# Binder variants against a HepT-like domain-containing protein

The target is a HepT-like domain-containing protein from Hyphomicrobiales.

Target sequence: MTDARWLEVDDDIESSAKHFRNAAALFDEGLSAADDLPSYKGRMAFMQAMQAGYTSLEGSFERILEILGEEKPTSGGDYHAQVVRRIGRAIRDDRPAILTGTLLHAVDEARRFRHVVRKGYDDFDLAKIGAAVDAARMISTGIQDAIKRFRETMTGDGDGGEGLGGRVSGGR

Starting binder sequence: SKKLTPVSTQNMLFSIYFLVFKFGEDDDDEEKDAKNLEKAAAILNRLLDSGISKESIFSMMSSQFIFTSSKSIADLLSKV

Predicted starting complex, target first:
């Protein structure tokens, strides 16, 4: 069963995966801290790809929360962290966590990298770049399947349910 | 009878992570950081009281929070 709201989620997820894939590709071309225009362009493109990837991803989480009928976290200085916390928390008698494990931590690492973007290049930290790239790769390769698995858990419709008849015989 | 479910254990581990290692969204606020550390220590003690060893907590946190240094996790555990 296709729900149009989940199509919007899928679009945000696809956009996020594309941006994070591009961030990793920009890193693979070689980032330089040199004070020249080509190096500056590379760093700016990388940072913007990371930011766009996270922005699209967070938008998808907000849509999922809306579909689930959950209130978004209280606005404030730590809103972005609160969204990740909500995504990673199972709610007893309601739903499993939307993301868990190393993929959830990769998402939080991408969120933490936002501070590097917000501060610009003045404090460019190559050690943080490596972690951000690792996170971007994990998200771009894993996020679509993770959200699909969560959706299937919540709808019970992931394997074609009652579409083929055998389940209506009472064998449930 | 004090055993924690896997889901409860995961929520508690993530709560500790969120209290201690979510740097970057918070302005520097030493009183808030100290309060959060107290809450995290309380959660750690509940895990220990349930029968989960420090070694197991370290292993679970290290395998899940792969971007957090093992030293930072060990330092946190040394406080309980």
């Amino acid at each position: 069963m296709t729900d149009a709201r989940w199509l919007e989620v899928d679009d945000d997820i696809e956009s996020s995966a594309k941006h994070f894939r591009n961030a990793a590709a920009l890193f693979d071309e070689g980032l330089s801290a040199a004070d020249d225009l080509p190096s500056y362009k590379g760093r700016m493109a990388f940072m913007q790809a990371m930011q766009a990837g996270y922005t699209s991803l967070e938008g998808s989480f907000e849509r999922i929360l809306e579909i689930l009928g959950e209130e978004k976290p209280t606005s404030g200085g730590d809103y972005h962290a609160q969204v990740v916390r909500r995504i990673g928390r199972a709610i007893r008698d309601d739903r499993p966590a939307i993301l868990t494990g190393t993929l959830l931590h990769a998402v939080d690492e991408a969120r933490r990298f936002r501070h590097v973007v917000r501060k610009g290049y003045d404090d460019f930290d190559l050690a943080k770049i490596g972690a951000a790239v690792d996170a971007a790769r994990m998200i771009s390769t894993g996020i679509q399947d993770a959200i699909k698995r969560f959706r299937e858990t919540m709808t019970g419709d992931g394997d074609g349910g009652e579409g083929l008849g055998g389940r209506v015989s009472g064998g449930r | 009878s004090k055993k924690l479910t896997p889901v409860s254990t995961q929520n508690m581990l993530f709560s500790i992570y969120f209290l201690v290692f979510k740097f970057g969204e918070d302005d520097d606020d030493e009183e808030k950081d100290a309060k959060n550390l107290e809450k995290a220590a309380a959660i750690l003690n509940r895990l220990l009281d349930s029968g989960i060893s420090k070694e197991s907590i370290f292993s679970m946190m290290s395998s899940q929070f792969i971007f957090t240094s093992s030293k930072s996790i060990a330092d946190l555990l040394s406080k309980v």

All structures and outcomes described here are computed predictions, and none comes from an experiment.

## The binder's first helix and adjoining loop

How does S15D/G24Y compare with the starting binder?

Prediction: The variant is a better predicted binder. Ser15, in the binder's first helix, hydrogen-bonds to target Arg89, whereas Asp15 forms salt bridges with both Arg85 and Arg89. Binder loop position 24 only grazes the target as either glycine or tyrosine. Charge pairing is a plausible explanation, though neither edit is tested alone. This variant becomes the parent sequence, the best design so far and the basis for further edits.

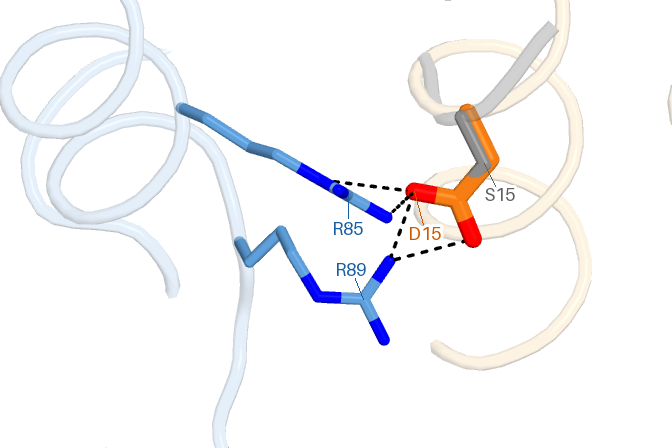
S15D beside target Arg85 and Arg89, with the old side chain in gray, the new one in orange and target residues in blue. Each close-up shows one of several predicted models, with close polar atoms joined by dashes; some don't hold up in repeat predictions, and the text doesn't count them.

What does K22S do in the loop after that helix?

Prediction: Predicted affinity is much higher, and the edit is kept. Lys22 rests against target Ala81, while Ser22 makes backbone hydrogen bonds with target Arg111 and Arg112. Binder Asp26 also gains a hydrogen bond to target His115, and binder Phe67 regains contact with target Met138. A small, uncharged, polar residue may let the loop settle close to the arginines.

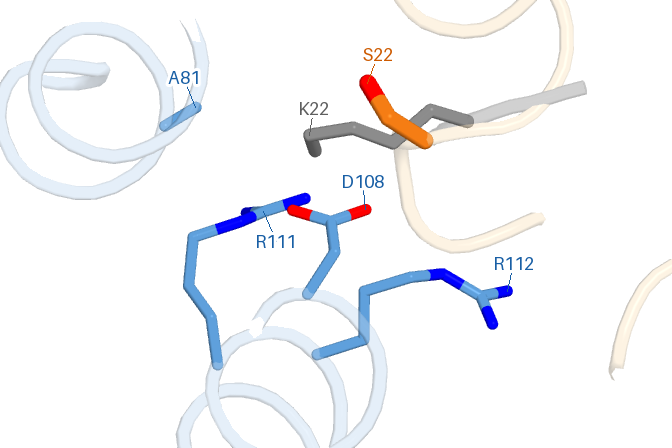
K22S with target Ala81, Asp108, Arg111 and Arg112.

## Around target His105 and Arg112

How does the pair F21Y/F65L fare?

Prediction: Predicted binding is greatly reduced, so the parent sequence stays. Binder position 21, in the first helix, has only marginal contact with target Arg112 before and after. In the binder's later loop, Leu65 lies against target His105 just as Phe65 does. Binder Asp26 loses its hydrogen bond to target His115, but the contacts explain little of so large a drop, and neither edit can be singled out.

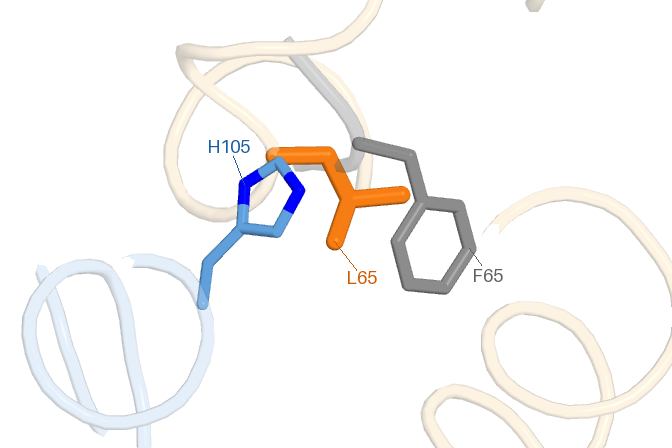
F65L next to target His105.

What happens with F65D on its own?

Prediction: This is a far poorer predicted binder and is set aside. Asp65 contacts target Gly101 and Thr102 instead of His105. Binder Tyr17 and Asp26 lose their hydrogen bonds to target His105 and His115, respectively, although binder Phe18 picks up target Val84. A short, charged side chain probably cannot replace the nonpolar surface covering His105.

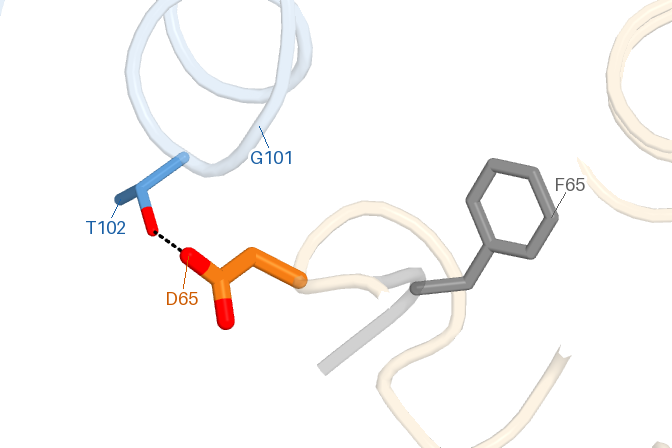
F65D near target Gly101 and Thr102, with the old binder superimposed on the new pose.

## The binder's first helix and both contact loops

What is the effect of F18I in the first helix?

Prediction: Predicted affinity is lower, and Phe18 is retained. Its ring sits against target Ala81 and Arg85, whereas Ile18 finds no consistent partner. Binder Asn11 also loses its packing against target Ala90. Isoleucine is hydrophobic too, which suggests that the ring's reach or flat shape matters here.

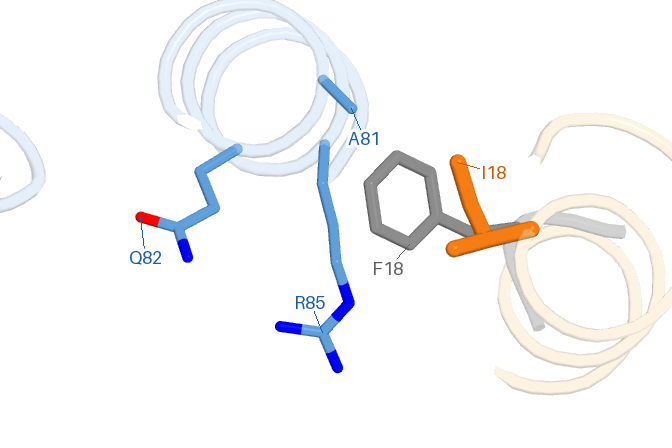
F18I with target Ala81, Gln82 and Arg85.

How does F18K/I66L compare with the parent sequence?

Prediction: Predicted binding is sharply reduced, and neither edit is kept. In the parent sequence, Phe18 meets target Ala81 and Arg85, while loop residue Ile66 touches target Thr102 and Met138 and makes a backbone hydrogen bond to His105. The variant cannot be placed reliably on the target, so its contacts are unknown. Lysine near Arg85 could be repelled, but the two edits' effects cannot be separated.

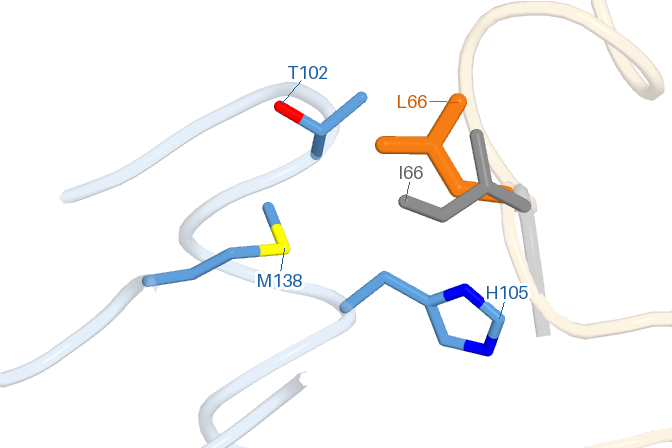
I66L with target Thr102, His105 and Met138, the variant overlaid on the parent sequence's pose.

What follows from N11V, earlier in the first helix?

Prediction: The variant is a much poorer predicted binder, so Asn11 stays. Asparagine nestles against target Arg89 and Ala90 and hydrogen-bonds to the Ala90 backbone. Valine holds no lasting contact, and the hydrogen bond from binder Tyr17 to target His105 also disappears. With no side-chain amide, valine likely removes a polar anchor for the helix.

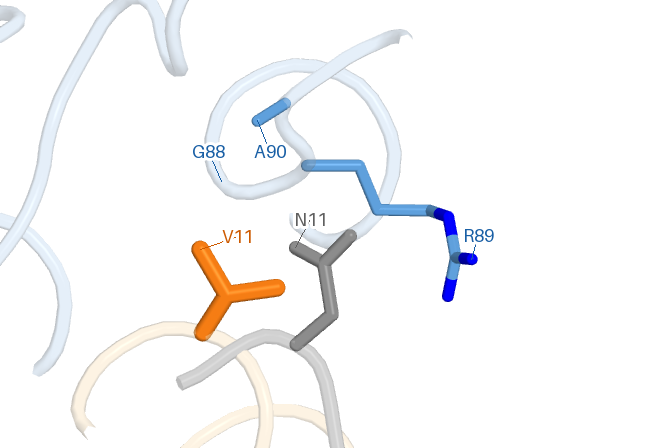
N11V beside target Gly88, Arg89 and Ala90.

Where does V7I/S22V stand?

Prediction: Its predicted affinity is lower, and the parent sequence is retained. Binder helix position 7 only brushes target Ala90 with either residue. Val22 lacks the backbone hydrogen bonds that Ser22 makes with target Arg111 and Arg112. Target His115 gains contact with binder Phe23 but loses its hydrogen bond to binder Asp26. Branched valine may disfavor the loop shape that serine allows, though the edit at position 7 could contribute.

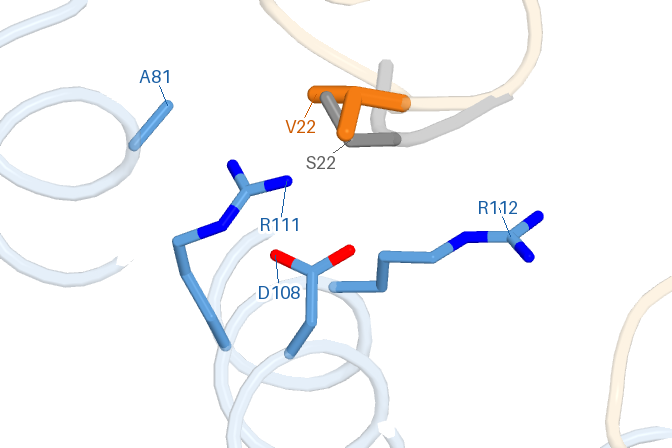
S22V with target Ala81, Asp108, Arg111 and Arg112.

## The binder loop facing target His105 and Met138

What does F65M do to predicted binding?

Prediction: Predicted binding is improved, and Met65 joins the parent sequence. Like phenylalanine, it lies against target His105. Binder Phe14 gains contact with target Val84, yet binder Tyr17, Ile66 and Phe67 all lose hydrogen bonds to His105, so the contacts do not readily explain the gain. A long, flexible, nonpolar side chain may simply fit this surface more comfortably.

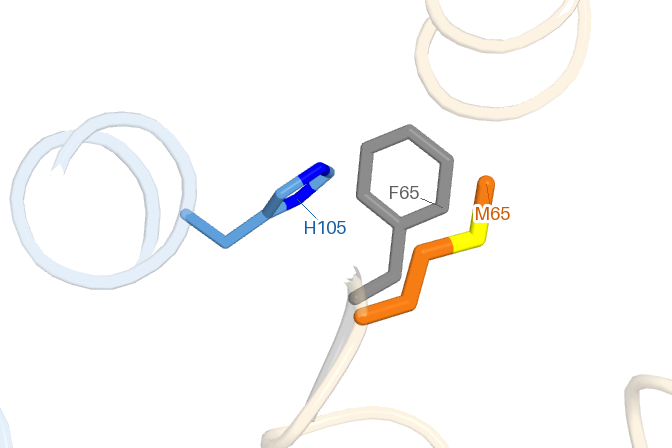
F65M next to target His105.

How does F67M fare in the same loop?

Prediction: Predicted affinity is far lower, so Phe67 remains. Both residues contact target Ala106, Glu109, Ala131, Asp134, Ala135 and Met138, but only phenylalanine also reaches His105. New contacts from binder Asp26 to target His115 and from the binder's Gln64 backbone to His105 do not compensate. This alanine-lined site is probably filled better by a broad, rigid ring.

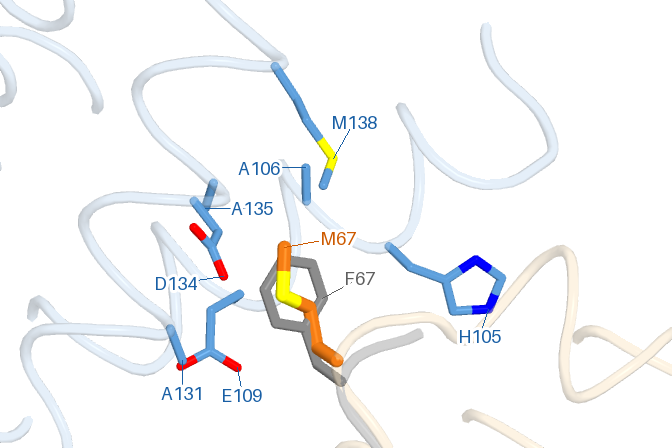
F67M among target His105, Ala106, Glu109, Ala131, Asp134, Ala135 and Met138.

## Around target Gly88 and the basic side chains

What is the outcome of F14N/F23V?

Prediction: The variant is a better predicted binder and becomes the parent sequence. In the first helix, Phe14 lies across target Val84, Arg85, Gly88 and Leu104, whereas Asn14 hydrogen-bonds to the Gly88 backbone. Loop position 23 keeps its backbone hydrogen bond to target Arg112. Binder Phe18 and Gln64 lose contact with target Ala81 and Gly101, respectively. The new polar bond may outweigh the lost packing, but the credit belongs to the pair of edits.

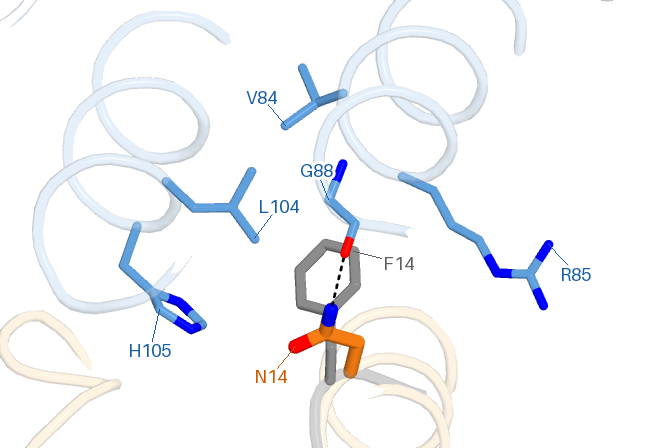
F14N with target Val84, Arg85, Gly88, Leu104 and His105.

What is the effect of the loop edit E25D?

Prediction: Predicted binding is essentially unchanged, and Glu25 stays. Glutamate forms a salt bridge with target Lys128, while the shorter aspartate pairs with both Lys128 and Arg112. The added bridge brings no evident benefit, which suggests that either acid serves this basic patch.

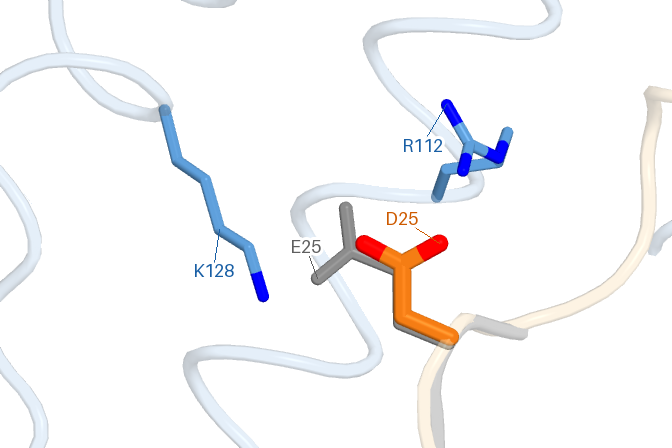
E25D with target Arg112 and Lys128.

How does N14Y compare with the parent sequence?

Prediction: It is a poorer predicted binder and is not carried forward. Tyr14 gives up asparagine's hydrogen bond to the target's Gly88 backbone, instead touching Gly88, Leu104 and His105 and bonding to the Gly101 backbone. Binder Tyr24 loses its packing against target Arg111. Despite its wider contacts, the bulky ring may shift the binder's seating unfavorably.

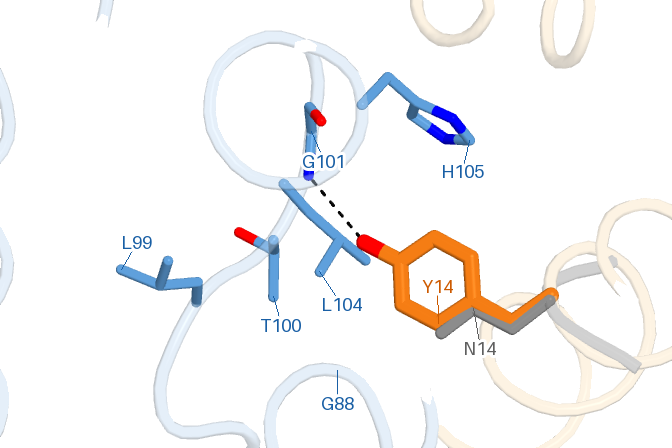
N14Y among target Gly88, Leu99, Thr100, Gly101, Leu104 and His105.

What happens with F18Q?

Prediction: Predicted binding is greatly reduced, and the edit is dropped. In the current parent sequence, Phe18 rests against target Val84, Arg85 and Asp108. The variant has no dependable modelled arrangement from which to read contacts. Together with the isoleucine and lysine variants, this suggests a preference for an aromatic ring at this helix position.

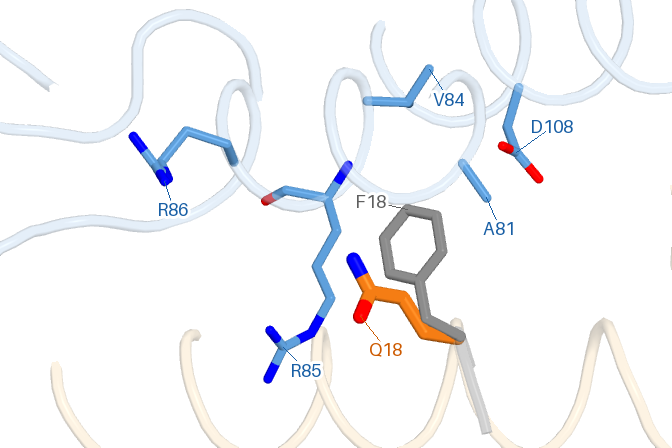
F18Q with target Ala81, Val84, Arg85, Arg86 and Asp108, the variant overlaid on the parent sequence's pose.

What does Q10M/N11Y do in the first helix?

Prediction: Predicted affinity is much lower, so the parent sequence stands. Met10 settles against target Thr100, which Gln10 only skims. Tyr11 trades asparagine's contact with target Arg89 and bond to the Ala90 backbone for contacts with Ala90 and Ala97 and a bond to the Ala97 backbone. Binder Lys32 gains a salt bridge with target Asp78, but binder Tyr24 and Glu25 lose their links to target Arg111 and Lys128, respectively. The larger residue at position 11 may displace the binder, although neither edit is isolated.

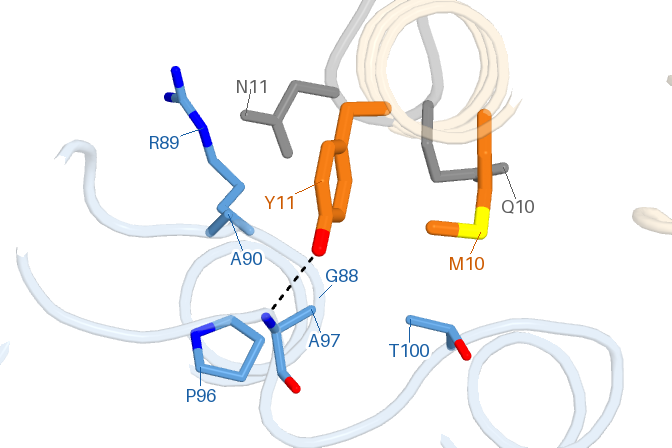
Q10M/N11Y with target Gly88, Arg89, Ala90, Pro96, Ala97 and Thr100.

## The whole interface

The best design overall carries S15D/G24Y, K22S, F65M and F14N/F23V. It is a far better predicted binder than the starting sequence, and its interface is modelled with confidence.

Final binder sequence: SKKLTPVSTQNMLNDIYFLVFSVYEDDDDEEKDAKNLEKAAAILNRLLDSGISKESIFSMMSSQMIFTSSKSIADLLSKV

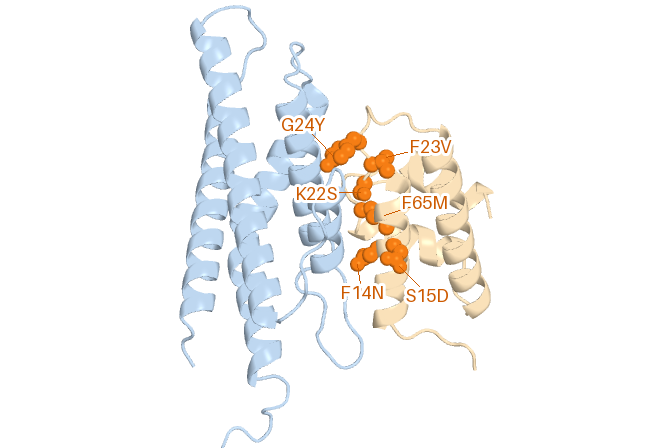
The final complex, with the target in pale blue, the binder in pale orange and side chains that differ from the start as orange spheres.

On the binder's first helix, the predictions favor asparagines at 11 and 14 that bond to the target backbone, an acid at 15 facing target Arg85 and Arg89, and phenylalanine at 18. Support for Asp15 comes only from a paired edit, and binder Tyr17, which contacts target His105 and Asp108, is never varied.

In the adjoining loop, they favor small, polar Ser22 and accept either acid at 25, within a stretch that meets target Arg111, Arg112, His115, Lys119 and Lys128. In the later loop, they favor nonpolar side chains: flexible Met65 and aromatic Phe67, flanking Ile66, which is never edited alone.

The predictions argue against replacing the rings at binder positions 18 or 67, or placing aspartate at 65, valine at 11 or tyrosine at 14. They also caution against adding bulk merely to gain contacts, since more contacts need not mean higher predicted affinity.